# Interface edits in a minibinder against tetratricopeptide repeat protein 33

A helical tryptophan, flanked by leucines and glutamates, was the most distinctive residue of the binding site on tetratricopeptide repeat protein 33 from Araneoidea. Variants of a 76-residue minibinder were ranked against this target, each made from and compared with the current lead. All structures were models, and every effect on binding was computed rather than measured.

Target sequence, possibly a single domain: MTAFGWKRKSGENVLKATSLKFSADSEVENVTANDTWLKRYKRRKKDDEESRKIRSEEFKAEGIRLAQLNRFNEAVAAWDNALNLMPRDEKTLEMKAQALLQLNTPFPAVQAAERAVKVSPTWWVAYQTLGRCQLGIGDLKMAKISFSKAIHLNPIERELWEEDLKWTLNLIEEKARLDAVETTQVEKEVKLEAILP

Starting binder sequence: MTALEEFVAVLEFTLLMYRVALQYGDEARVRLQEVWLNMSEEQADETKDPELRRQMQARVVRLRAKFATEKRKAAQ

This is the structural model for those sequences.
């Protein structure tokens, strides 16, 4: 004899016992429906991710085609669409940086190249591109560091040594020479002003 | 950093690159800097703010004169 829920619930208990069998079947179906729903949810999420990846690859290919035609503004726009879908694509980031450099917009180019290095910190090409972008903004110290990192990751690449690093060192040397000449000239002018009434 | 300050920084570095490219007889890099100077002139001309445009155009004129000076020095 069930304690105290049963008599008021005797009609309810008959319905609830029938409902308990019905409720147990419903609870089993609810558990099964929840499991089926979770399976459908997981599969739909995977399919949505696959769809985003496919669309991102289409934008990436479009950007490459446009860049080959020297349409760099449009290539960057296409790659931005690709990156909206797959923000951690280091190859798209690196190509965007190169195109921005071709557009004579080196500050955004540095930003794109920095992102590429963050995503793929062992990829020597990203450091080479970052160094070239840093040259574009006149950051000779950081460009030297970036090219040195690229060389550390790929020491047999002659372009890194003979073009990128050598060029950067030549710029550093000339800038130091110009700064020294300019400092001496300013010191002469200050001394002349101090002597003149 | 303002837009003018960024523009001027790029122009000043373009001059350094032009001088070094001339010193080393690197004709490809010389032409590259001349292209970038022309692109910088276009960027200045397309700038909508009249005061900013005037300042950028003045800097391009100065840089073009400096390019001519460096090219003449290298020919001697």

In the starting model, binder helix 1 ran from target P106 and F107, past L135 and L140, to the helix bearing W167, N170, L171 and E174. Binder helix 2 met target E163 and W167 at one end and L103 and N104 further along.

## Round 1: A28R

Binder A28, on helix 2, had no stable contact with the target. When A28R was introduced into the starting design, predicted binding improved, and the variant became the current lead. R28 formed a salt bridge with target E163, already a partner of binder R29. The long, cationic side chain probably helped by reaching a carboxylate that alanine could not.

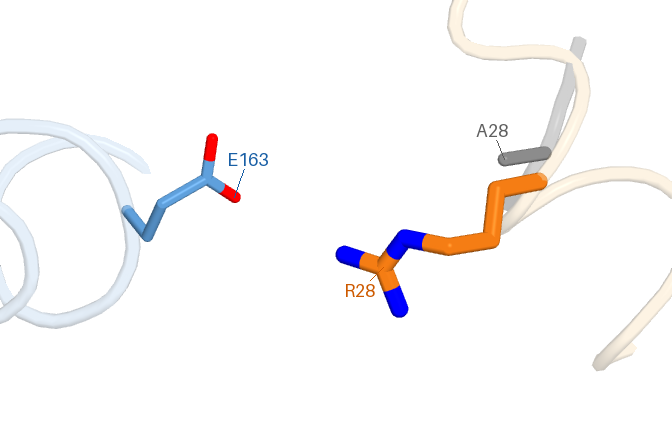
A28R, with the old side chain in gray, the new one in orange and target E163 in blue. The close-ups each come from a single predicted structure, whose polar contacts are dashed; only those that persist from model to model count as bonds in the text.

## Round 2: L16G+M17A

On binder helix 1, L16 lay against target L171, E174 and K175, and M17 against target W167 and L171. In the computational screen, L16G+M17A was predicted to weaken binding greatly and was not kept. The variant could not be placed reliably on the target. Both edits removed nonpolar surface, and glycine may also have loosened the helix, but their shares could not be separated.

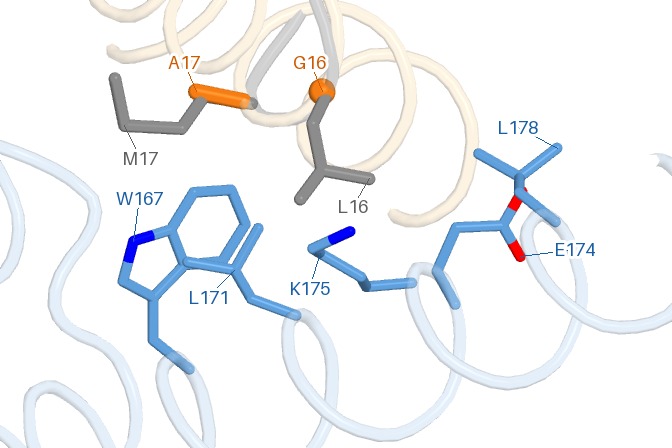
L16G+M17A superimposed on the lead's pose, with target W167, L171, E174, K175 and L178.

## Round 3: V10L

In the current lead, V10 on helix 1 only grazed target N104, P106, F107 and G136. Computationally, the binder carrying V10L bound less favorably than the lead, so valine stayed. L10 rested against target P106, F107 and I137, and this fuller contact did not explain the loss. The larger side chain may have been awkward to accommodate so close to the target.

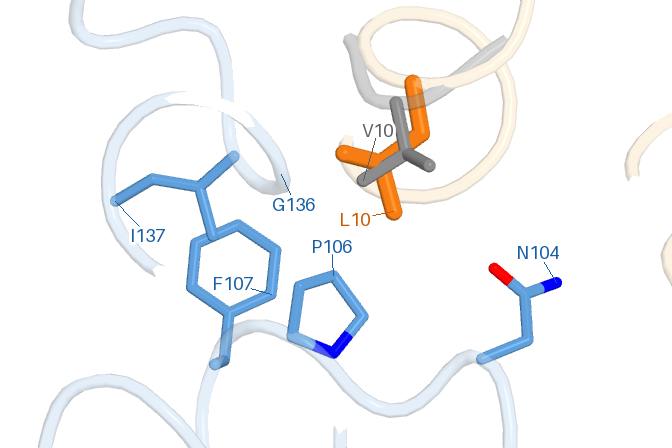
V10L beside target N104, P106, F107, G136 and I137.

## Round 4: R29W

Binder R29, on helix 2, formed a salt bridge with target E163 and lay against W167. The R29W variant was predicted to be a far worse binder than the current lead and was set aside. No dependable bound arrangement emerged. Arginine can pair with a carboxylate while resting on an aromatic ring, a dual role that a bulky, neutral indole presumably could not fill.

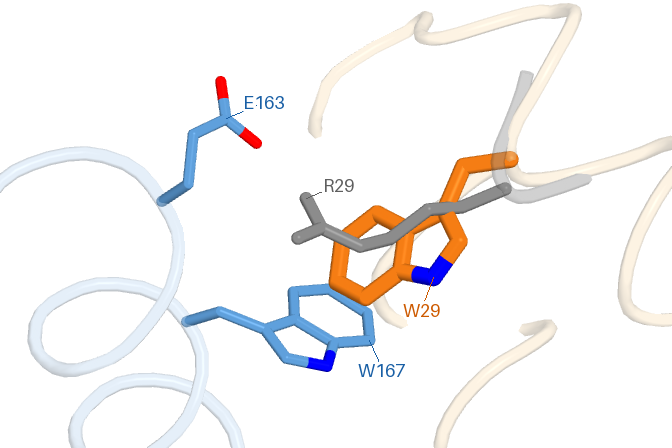
R29W superimposed on the lead's pose, with target E163 and W167.

## Round 5: R29L+S40M

Both edits fell on binder helix 2, where R29 engaged target E163 and W167, and S40 hydrogen-bonded to target N104. With R29L+S40M, the modelled association seemed to deteriorate sharply, and the lead was unchanged. The variant's position on the target was uncertain. Each edit replaced a polar partner with a nonpolar side chain, so either or both could have been responsible.

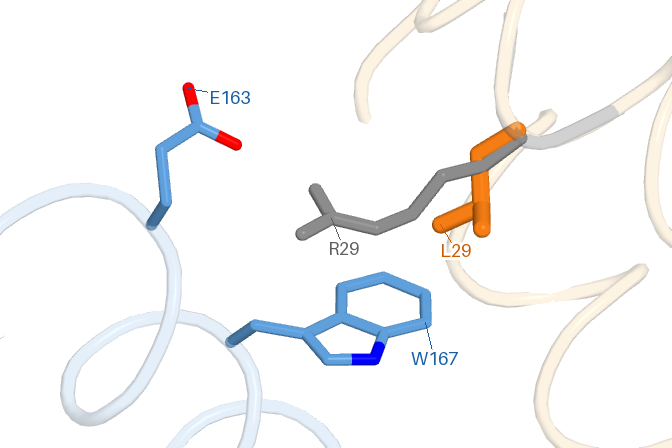
R29L superimposed on the lead's pose, with target E163 and W167.

## Round 6: W36R

Binder W36, on helix 2, sat against target N104. All told, the W36R variant was predicted to bind much more strongly, and it became the current lead, with A28R retained.

R36 itself only brushed target N104, but binder Q43 gained hydrogen bonds to the N104 side chain and the backbone of target L103 and N104. Exchanging a rigid ring for a flexible, polar side chain may have let helix 2 settle against this polar loop. The contacts did not establish whether the new bonds caused the gain or merely accompanied it.

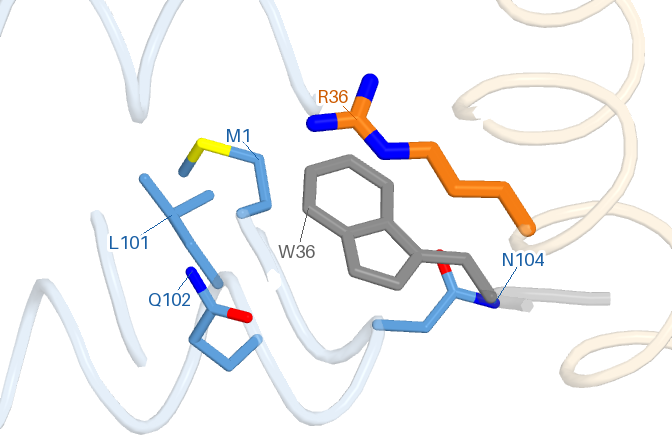
W36R beside target L101, Q102 and N104.

## Round 7: V20Y+Y24S

On binder helix 1, V20 contacted target W167, N170, L171 and E174, while Y24 lay against target N170 and hydrogen-bonded to it. When V20Y+Y24S was introduced into the current lead, predicted binding weakened, and neither edit was kept.

Y20 retained the valine's partners and added a hydrogen bond to target N170. However, S24 made no lasting contact, and binder R19 lost its packing against target E174. Crowding at position 20, lost reach at position 24, or both may have outweighed the new bond.

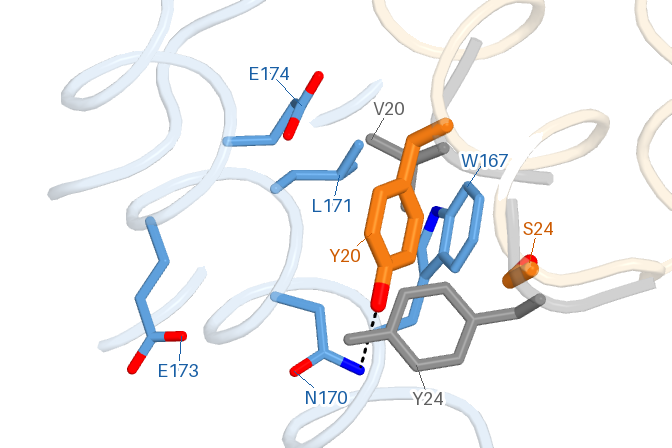
V20Y+Y24S beside target W167, N170, L171 and E174.

## Round 8: Y24K

Binder Y24, with its packing and hydrogen bond at target N170, was next changed alone. In the computational screen, Y24K was predicted to leave binding about the same, and tyrosine stayed. K24 still lay against target N170 but made no hydrogen bond. This suggested that the bond was dispensable when a long side chain preserved the packing.

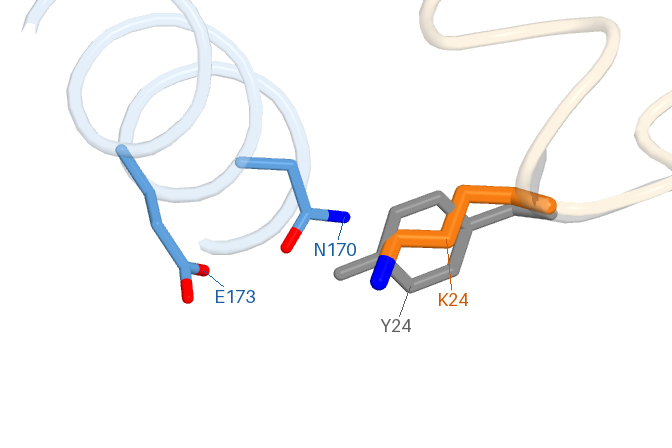
Y24K beside target N170 and E173.

## Round 9: E6W+Y24Q

Near opposite ends of binder helix 1, E6 rested on target F107 and Y24 engaged target N170. Computationally, the binder carrying E6W+Y24Q bound far less favorably than the current lead and was dropped.

W6 still met target F107, but binder M1 lost its packing there, as did binder V10 at both P106 and F107. Q24 only skimmed target W167 and N170. The indole may have displaced its neighbors while glutamine loosened the other end, although neither edit was tested alone.

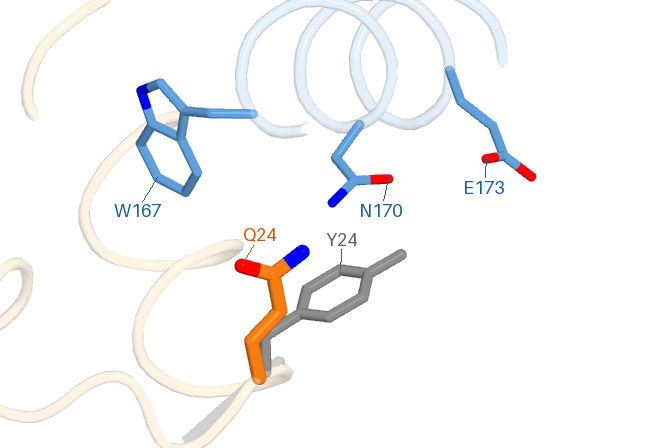
Y24Q beside target W167, N170 and E173.

## Round 10: V8I+R28I

Binder V8, on helix 1, had no persistent target contact, whereas R28 paired with target E163. The V8I+R28I variant was computed to be a much poorer binder than the current lead and was not retained. Neither isoleucine engaged the target, the binder shifted, and its V20 no longer packed against target N170. Loss of the salt bridge was the likelier cause, though an effect of V8I could not be excluded.

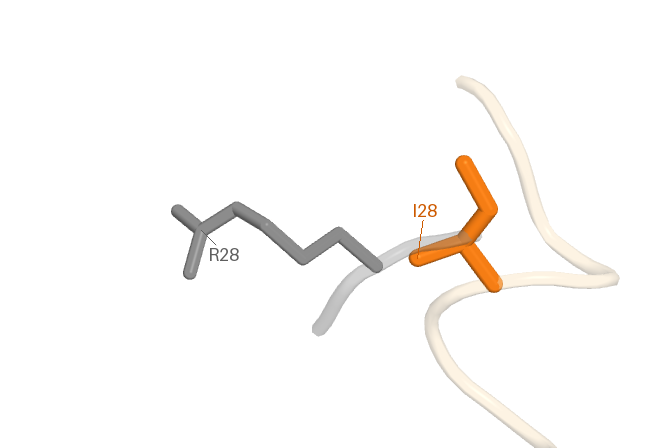
R28I, with the earlier binder superimposed on the new pose and no target residue near enough to draw.

## Round 11: R19F+R28Y

Binder R19, on helix 1, lay along target E174 and L178, and R28 formed its salt bridge with target E163. With R19F+R28Y, the predicted association seemed to deteriorate severely, so both arginines stayed. The model gave no trustworthy placement. Removing positive charge near the target's glutamates was a plausible cause, but it could not be assigned to one position.

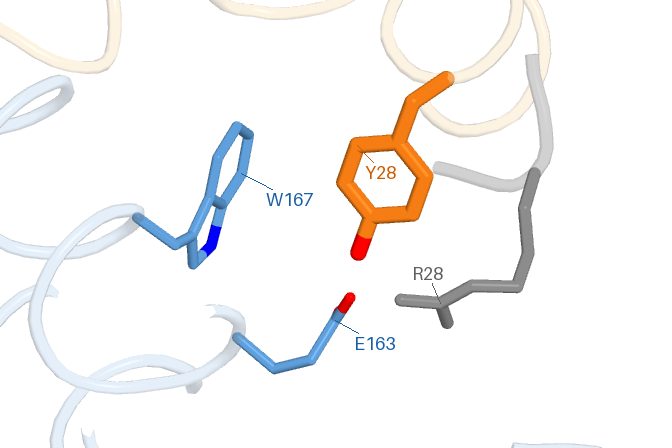
R28Y superimposed on the lead's pose, with target E163 and W167.

## Round 12: R29S

In the current lead, R29 lay against target W167 and held E163 through both a salt bridge and a hydrogen bond to its backbone. All told, the R29S variant was predicted to bind far more weakly and was rejected.

S29 scarcely reached target W167. Binder F13 gained packing on target G136, but binder R28 lost its salt bridge, R19 its packing on target E174, and Q43 its bond to the target L103 backbone. Since large and small replacements both fared poorly, R29 probably anchored the wider interface through its combination of charge and reach.

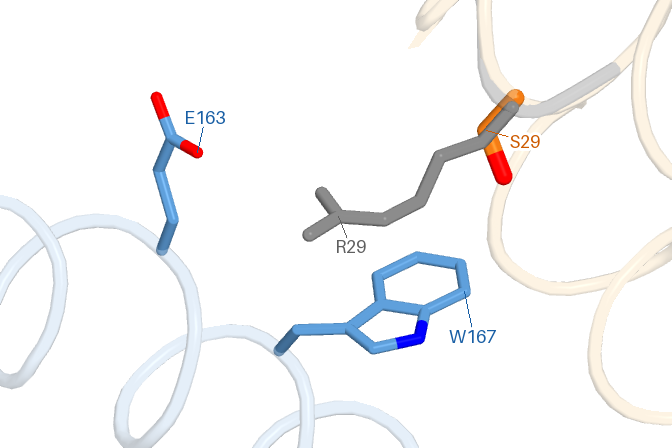
R29S beside target E163 and W167.

## Round 13: L4R+R59W

Neither L4 on binder helix 1 nor R59 on helix 3 touched the target consistently. When L4R+R59W was introduced into the current lead, predicted binding was essentially unchanged, and the pair was not adopted. R4 found no partner, and W59 made only glancing contact with target L192. Both positions apparently lay too far from the main interface to matter much.

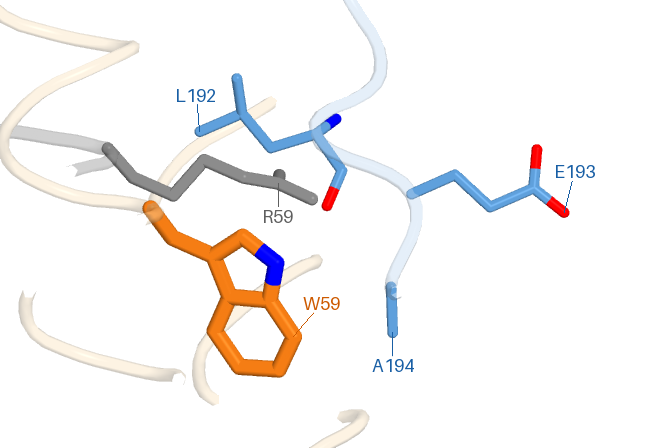
R59W beside target L192, E193 and A194.

## Round 14: F13A+L63F

Binder F13, on helix 1, sat against target G138 and L140, while L63 on helix 3 had no regular target contact. In the computational screen, F13A+L63F was predicted to strengthen binding, and both edits joined the current lead.

A13 lightly touched target L135 through G138, and F63 remained off the interface. Binder A9 now packed against target F107, while binder R36 hydrogen-bonded to the target G136 backbone and, through its own backbone, to target N104. Binder V20 lost its packing on target N170. A smaller residue at position 13 may have allowed closer seating, but F63 could also have contributed by altering the binder's internal packing.

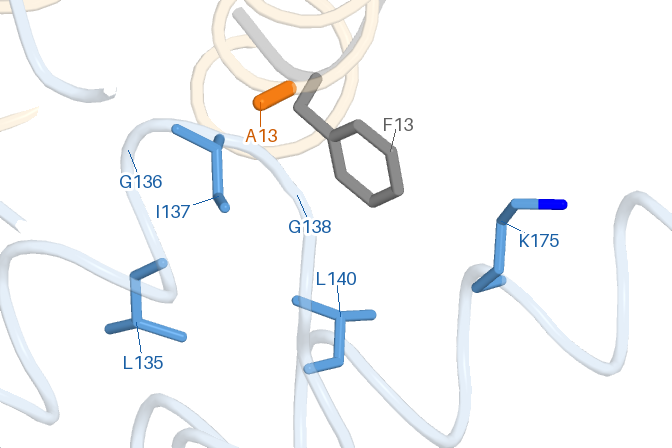
F13A beside target L135, G136, I137, G138 and L140.

## Round 15: Q43M

Binder Q43, on helix 2, hydrogen-bonded to the backbone of target L103 and N104 and to the N104 side chain. Computationally, the binder carrying Q43M bound comparably to the current lead, which was retained. M43 only grazed target N104 and T105, while binder R36 gained packing against N104. That packing may have compensated, or the glutamine's bonds may have offered little advantage over bonds to water.

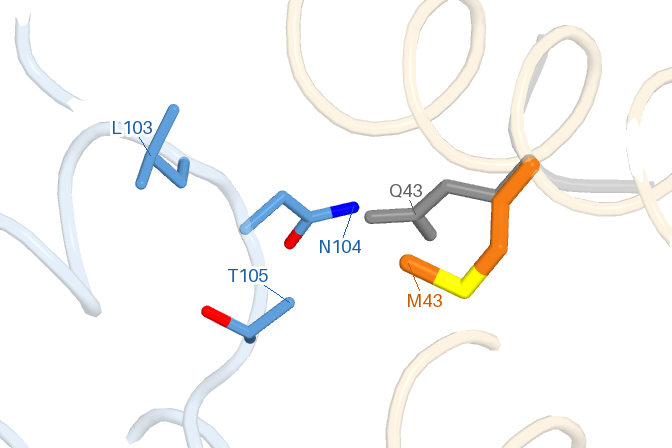
Q43M beside target L103, N104 and T105.

## Round 16: E6L

Binder E6, on helix 1, lay against target F107. The E6L variant was predicted to be about as good a binder as the current lead, and glutamate stayed. L6 kept the contact with target F107, although binder M1 lost its own. Packing by a medium-sized side chain seemed to matter more here than charge.

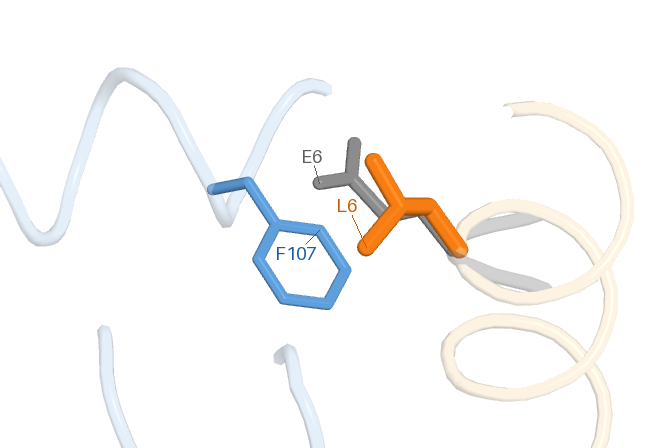
E6L beside target F107.

## The final design and the preferences of the site

The best design carried A28R+W36R+F13A+L63F. It was predicted to bind far better than the starting design, and its interface was modelled with confidence.

Final binder sequence: MTALEEFVAVLEATLLMYRVALQYGDERRVRLQEVRLNMSEEQADETKDPELRRQMQARVVRFRAKFATEKRKAAQ

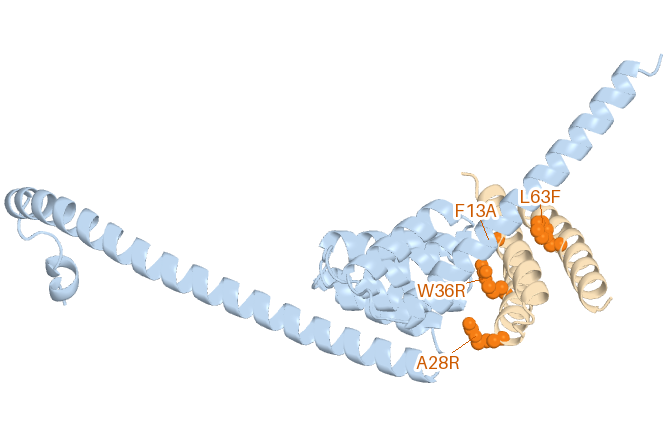
The final complex, with the target in pale blue, the binder in pale orange and side chains that differ from the start as orange spheres.

The predictions favored arginines at binder positions 28 and 29, both paired with target E163 and the latter also resting on W167. Beside them, the favored designs kept nonpolar L16, M17 and V20 over the target surface around W167 and L171, and R19 along target E174 and L178, although these residues were only tested in paired edits. Binder position 24 accepted tyrosine or lysine, both able to lie against target N170.

Toward the target's N104 loop, the predictions strongly preferred arginine to tryptophan at binder position 36, while position 43 tolerated glutamine or methionine. Facing target P106, F107 and the stretch around G136, they favored modest size in the binder: glutamate or leucine at 6, valine over leucine at 10, and alanine at 13, at least alongside F63. They disfavored replacing either arginine at target E163, trimming binder L16 and M17 together, and adding bulk near target F107.